Biochemist: A methionine stands out at this site, on a strand beside an isoleucine and an arginine, with charged helical residues nearby. The target is a TonB-dependent receptor plug domain-containing protein from a Gemmatimonadales bacterium, and the binder is an antibody Fv, numbered sequentially along each chain.

The target sequence is: MRVRAQLAMLAGLLVLSACAASSQAGGPARDRNRITAAEMEAVNARTAMDAVRRLRSSWLRGVGGARPVVYVDNIRMGGLEVLERMAVEDISELRFMSGPDATTRYGTGHMGGAILVSTKR

The starting design is: VH: QVQLVESGPEMRKPGESLKISCKTSGYNFRYYWIAWVRQLPGKGLQWMGIINPAEGETRYHPSVQGHVTMSTDSSLTTAYLQWSSLKASDTGIYYCARVEFFPTKKQESFSWGQGTLVTVSS VL: DIQLTQSPDSLAVSLGERATINCKSSQSLLNSNNGKNLLAWYQHKSGQPPKLLFFWGSTRASGVSDRFSGSGSGTDFTLTIDNLQAEDVALYYCQHYYNLRFNFGQGTKLEIK

Predicted starting complex, target first:
């Protein structure tokens, strides 16, 4: 009788522990609009596109069919194809800017936002 | 080896249409913009516009906006420059170039075609 | 729009001497994000495509003689050709590549005096 009660309590605790562990995803301390070089290394990304897909896939969705515009060191370079050819070892960070913020900074044509690539010095 | 080969010289009369081509090879066509640059007689180099083959986005110099059309065909890895109605003032040499915004000693800002002479006269 | 003004429009220089070409931009070409200037220099000889001499203002392109030097920052840039040779006779252009635009200066014609 006492052993059965301990096993049931243990099973209940394991269920609660699994639910608590699943709630740790997306902790508030992470900047959802930034990918650091350390984060890119941790996922063994080869290109900027790999890094964004693995770490911040929501950046790629766009808004109303409009995709992000890509800037490298504040130089406008094109669309998402730019990320496919940029090697992670050359990048210090990636940032995302929302459509409204990108429009304020860069003007029209940024409804899908912007992805800002900073290169290593 | 990056290579851009332009179509041959063209002779036309004012009001005629023309489409010239720039066949590319040796790189991934959709990864780089294509620029068109012209030199008119007695004038310097003038950029005309650029086109992104991946998305079809274009930018035209105001002096040619509405007068020329840039396009690409990714299956042929070819860029095009087109006039619906040529003017005598269009006579000149037209260069295409692959654009690199982050040049290095190994990868120049522009990789140029050989130029296409376009002559427009009555 | 960013305008580039070269000076002089033409110059004649004796063989073995120094040629100096200036380029002034209507706005700063210094990219504060990477510390590099968005300016290139080109040599253009009749019948050939333009040849890159310098990019990022002062970075020498591959195959360019060390007699050439590029200098300056922000709005003022200089191309210098030391020990002028006959093969240096050409048109010379500065060019910016800011924000999907590629304006050239008006060009400078270099001749042997």

How do we judge a substitution?

Structural biologist: Each mutant is made from the template, the best design so far, and compared with it. Every structure, and every gain, loss or tie, is computed rather than measured.

Biochemist: What happens with VH A54Y + E57P?

Structural biologist: It underperforms badly in silico. In the template, VH A54 rests against target E81 and VH E57 forms a salt bridge with target R76, but the mutant has no reliable placement. Tyrosine may crowd the helix, while proline removes a charge and may distort CDR-H2. Their effects cannot be separated.

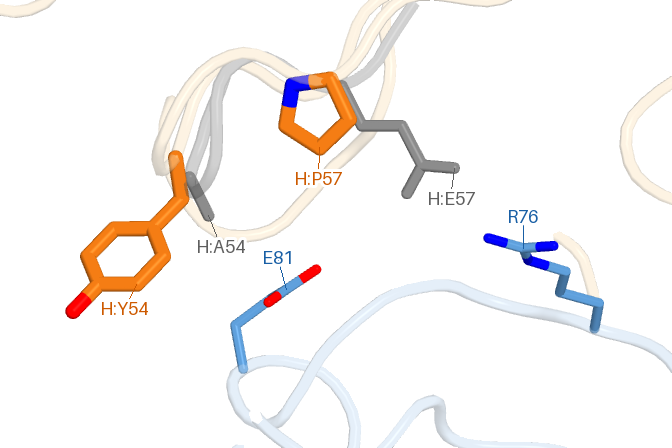
VH A54Y + E57P laid onto the template's pose, with old side chains in gray, new ones in orange, and target R76 and E81 in blue. Each close-up shows one of several predicted models, with close polar atoms joined by dashes; the description keeps to bonds found in a majority of the models.

Biochemist: And VH Y31D?

Structural biologist: Computed binding goes down sharply. The tyrosine lies against target E84 and R85, hydrogen bonds to E84 and makes a backbone hydrogen bond with R85. With aspartate, the pose becomes uncertain. It probably offers too little surface and brings a negative charge too near target E84.

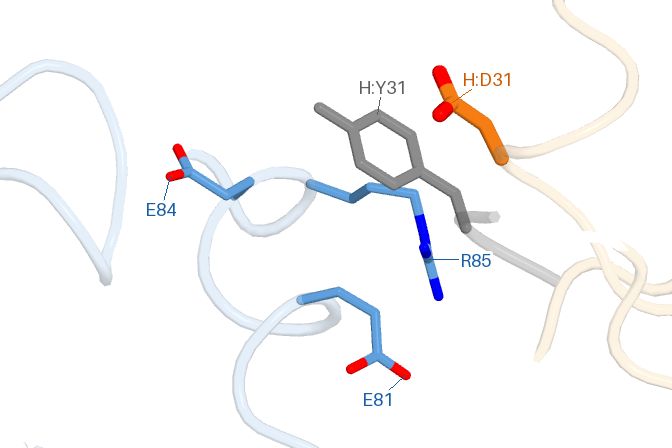
VH Y31D with target E81, E84 and R85.

Biochemist: What about VH F102L, in CDR-H3?

Structural biologist: That is a predicted gain, and it becomes the template. Phenylalanine contacts target V72, D73, I75, M77 and T119, whereas leucine keeps just V72 and M77. Elsewhere, VL N99 gains a hydrogen bond to target R76, and VL N34 loses one to target D73. The smaller hydrophobic side chain may let the loops settle better, even though it touches less.

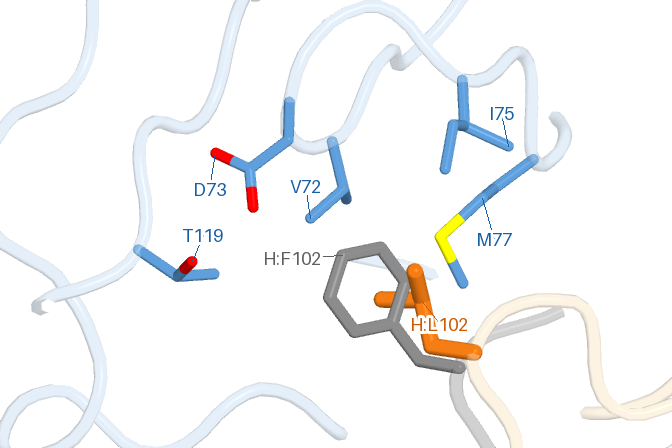
VH F102L with target V72, D73, I75, M77 and T119.

Biochemist: How does VH E100K + VL N31R fare?

Structural biologist: It scores far below the template. VH E100 normally pairs with target R85, and VL N31 hydrogen bonds to the backbone of target D73. The mutant yields no dependable pose. Lysine would face a like charge and arginine may be too long for that backbone contact, so either could be responsible.

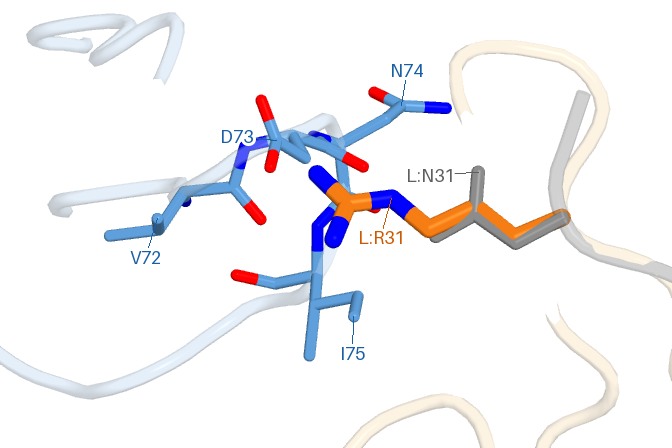
VL N31R laid onto the template's pose, with target V72, D73, N74 and I75.

Biochemist: And VL N31L alone?

Structural biologist: It is much less likely to bind, by the model. Leucine cannot make asparagine's side-chain hydrogen bond and finds no lasting contact. The pose shifts, VH W33 leaves target G78, and VL N33 loses target N74 and R121. I infer that the bond to the target D73 backbone helps position the Fv.

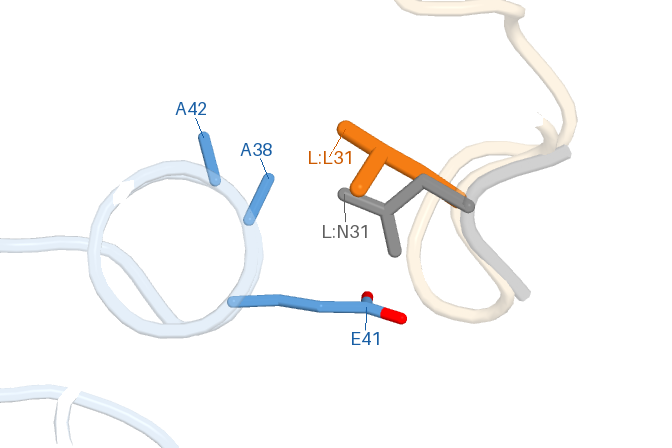
VL N31L with target A38, E41 and A42, the template binder laid onto the mutant's pose.

Biochemist: What does VH L102V + VL L38K do?

Structural biologist: It brings a large predicted loss. In the template, VH L102 covers target V72 and M77, and VL L38 sits against target I75. The mutant cannot be placed with confidence. Valine may fall short of this hydrophobic patch, and burying lysine's charge there could be costly, but neither is examined alone.

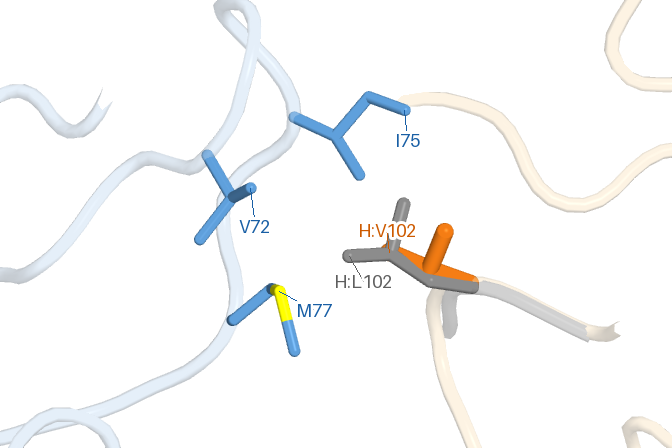
VH L102V laid onto the template's pose, with target V72, I75 and M77.

Biochemist: How about VL S32E?

Structural biologist: Computed binding is about unchanged, so the template stays. Serine only grazes target R121, and glutamate makes no consistent contact. An acid near an arginine does not guarantee a salt bridge, perhaps because side chains at the rim can remain in water.

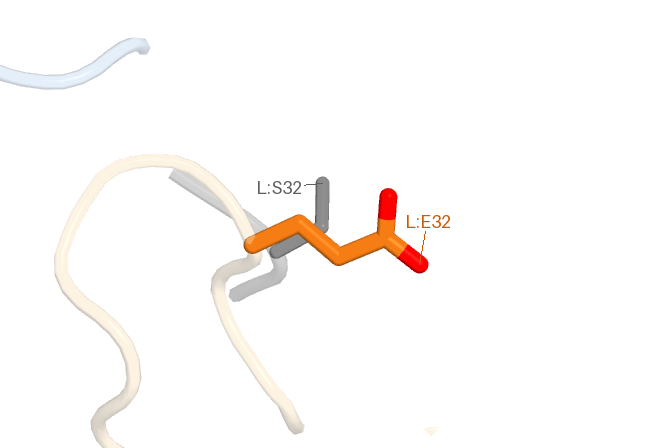
VL S32E, with no target residue near enough to be drawn.

Biochemist: And on the other chain, VH Y32Q?

Structural biologist: That underperforms by a wide margin in silico. The tyrosine lies against target R85, and with glutamine no convincing pose emerges. An aromatic ring gives arginine a broad, flat surface, which a flexible amide probably cannot replace.

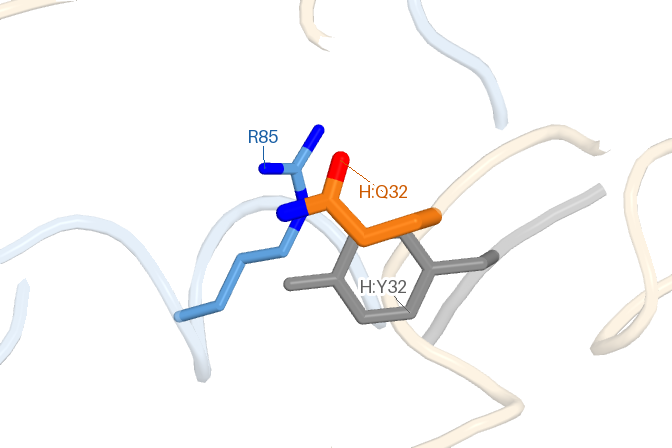
VH Y32Q with target R85.

Biochemist: What comes of VL L38I + L100F?

Structural biologist: Computed binding drops steeply. VL I38 only brushes target I75, where leucine sits snugly. VL F100 keeps leucine's contact with target R76 and adds M77. Meanwhile, VH R30 and Y31 lose their polar bonds to target E84, and VL Y97 comes off target I75. The altered shapes may disturb the fit across both chains, though I cannot say which matters more.

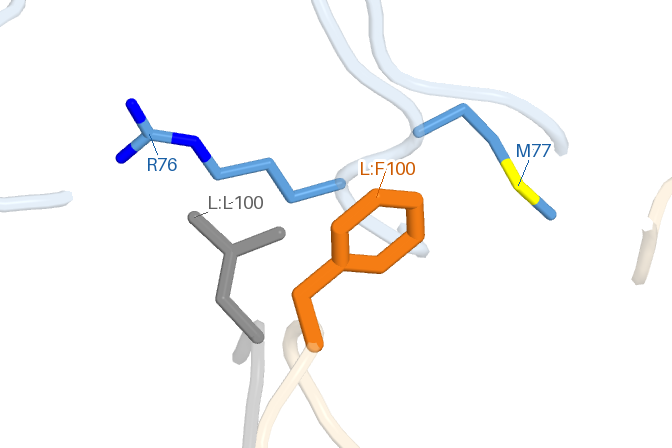
VL L100F with target R76 and M77.

Biochemist: What about VH E100Q + L102F?

Structural biologist: It scores far below the template. Glutamine removes the charge that pairs with target R85, phenylalanine replaces the leucine on target V72 and M77, and the pose is unresolved. VH L102F alone would simply restore the starting design, which has a defined interface. That suggests the missing salt bridge adds damage of its own.

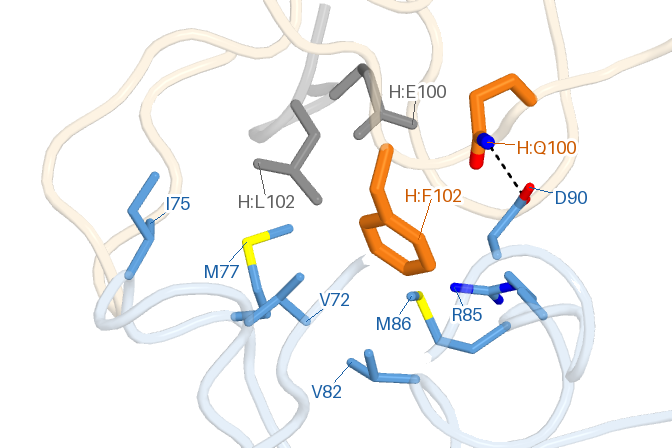
VH E100Q + L102F with target V72, I75, M77, V82, R85, M86 and D90.

Biochemist: And VL N33R?

Structural biologist: It is roughly a tie in silico and is not carried forward. Arginine keeps asparagine's contacts with target D73 and N74 and the backbone hydrogen bond with R121. It adds a hydrogen bond to target S118 but brings positive charge near R121. VH Y31 also loses its hydrogen bond to target E84, and VL N34 its packing against D73. These effects may cancel.

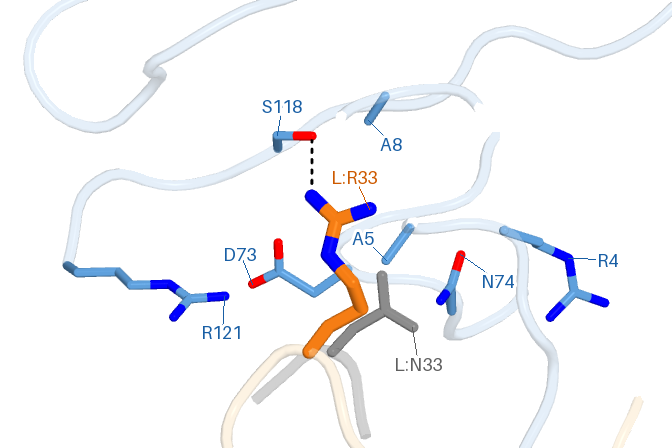
VL N33R with target residues including D73, N74, S118 and R121, the template binder laid onto the mutant's pose.

Biochemist: How does VH Y31R + F101Y compare?

Structural biologist: The predicted loss is large. VH R31 trades tyrosine's hydrogen bond to target E84 for a salt bridge and still touches R85, while VH Y101 stays on target M77 as phenylalanine does. But the pose moves, breaking the VH R30 salt bridge to target E84, the VH W33 hydrogen bond to the M77 backbone, and the VH A54 contact with E81. The new ion pair apparently cannot repay that, whichever substitution causes the movement.

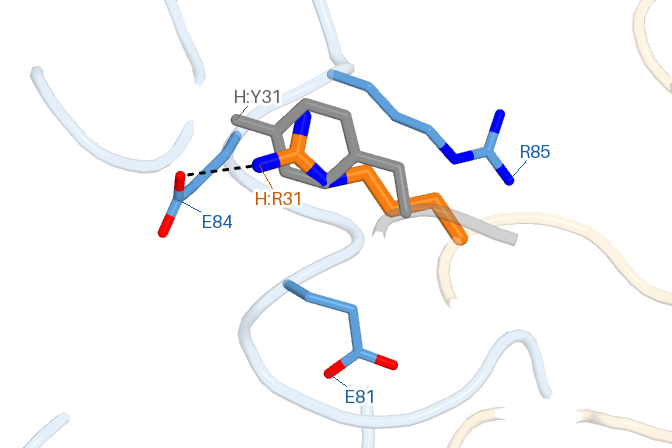
VH Y31R with target E81, E84 and R85.

Biochemist: What happens with VH R30K + F101M?

Structural biologist: It outperforms the template in silico and replaces it. VH K30 gives up arginine's salt bridge with target E84 and only skims E81, while VH M101 keeps phenylalanine's contact with target M77. VH Y32 gains a hydrogen bond to target R85, and VH L102 exchanges target V72 for R85 and M86. VL N33 loses target N74 and R121. A flexible methionine may let CDR-H3 settle toward R85, but the credit belongs to the pair.

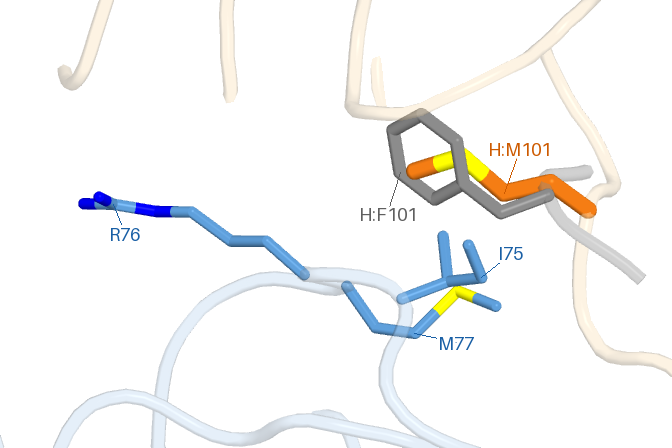
VH F101M with target I75, R76 and M77.

Biochemist: And VH A54G + VL L100Y?

Structural biologist: By the model, it is far less likely to bind. Glycine loses alanine's contact with target E81, and VL Y100 lies on target M77 where leucine lies on R76. The hydrogen bonds from VH Y31 to target E84 and VH Y32 to R85 also disappear. The missing methyl group, the added ring or both may loosen the fit along the helix.

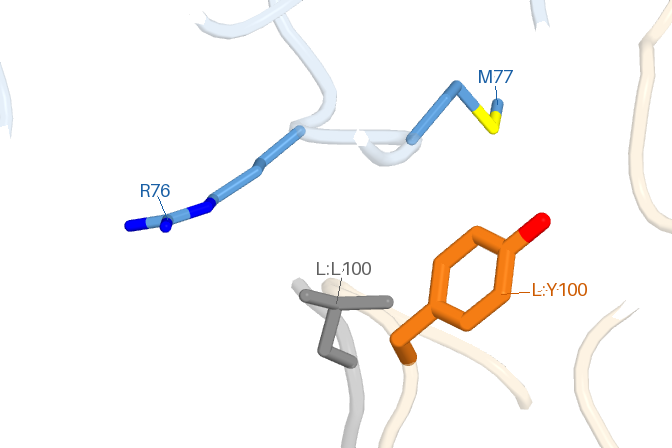
VL L100Y with target R76 and M77.

Biochemist: What does VL L100W do?

Structural biologist: Computed binding falls a long way. Tryptophan keeps leucine's contact with target R76, hydrogen bonds to its backbone and reaches M77, while VL Y98 loses target I75. The contacts do not explain so large a drop.

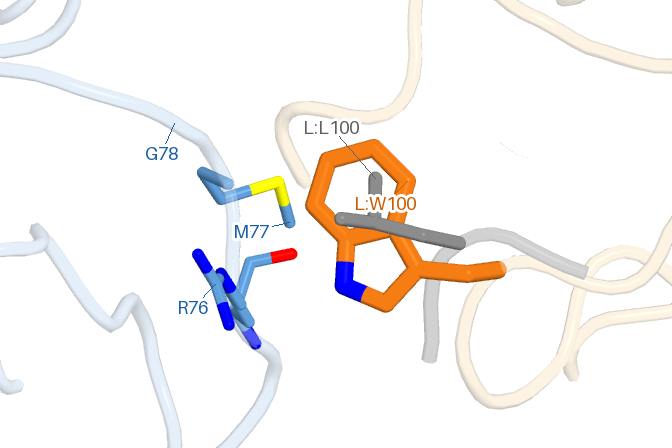
VL L100W with target R76, M77 and G78.

Biochemist: Which design is best overall?

Structural biologist: The one carrying VH R30K + F101M + F102L, with VL unchanged. It scores far above the starting design, and its interface is predicted with confidence.

Its sequence is: VH: QVQLVESGPEMRKPGESLKISCKTSGYNFKYYWIAWVRQLPGKGLQWMGIINPAEGETRYHPSVQGHVTMSTDSSLTTAYLQWSSLKASDTGIYYCARVEMLPTKKQESFSWGQGTLVTVSS VL: DIQLTQSPDSLAVSLGERATINCKSSQSLLNSNNGKNLLAWYQHKSGQPPKLLFFWGSTRASGVSDRFSGSGSGTDFTLTIDNLQAEDVALYYCQHYYNLRFNFGQGTKLEIK

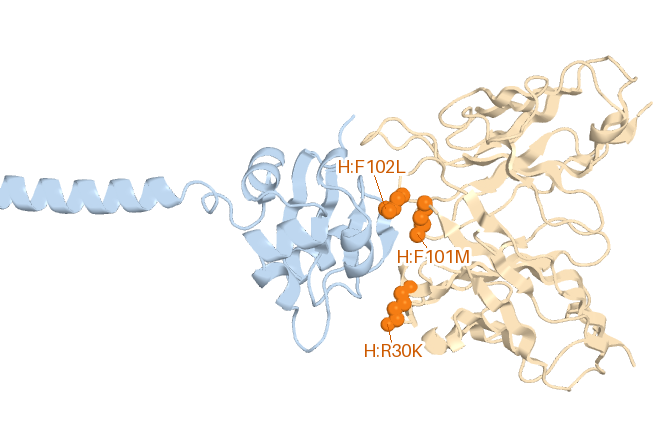
The whole final complex, with the target in pale blue, the binder in pale orange and side chains that differ from the start as orange spheres.

Biochemist: So what does this target want from a binder?

Structural biologist: Around target M77, the predictions favor hydrophobic side chains without rings: leucine at VH 102 and methionine at VH 101, the latter judged only together with VH K30. VH W33 also holds the backbone of M77, though it is never varied.

Along the helix, they favor tyrosines at VH 31 and 32 against target E84 and R85, and an acid at VH 100 to pair with R85. Small VH A54 on target E81 and acidic VH E57 on R76 look worth keeping, although that evidence comes from paired substitutions.

On the other chain, they favor VL N31 for its hydrogen bond to the target D73 backbone, VL L100 against R76 and, again from pairs only, VL L38 against I75. VL 32 and 33 each tolerate the charged residue tried, without a predicted gain.

They argue against removing those VH tyrosines, neutralizing or reversing the charge of VH E100, or putting an aromatic ring at VL 100, where every such mutant scores far lower. Extra local contacts are a poor guide here, so check that a substitution leaves the Fv seated on both the strand and the helix.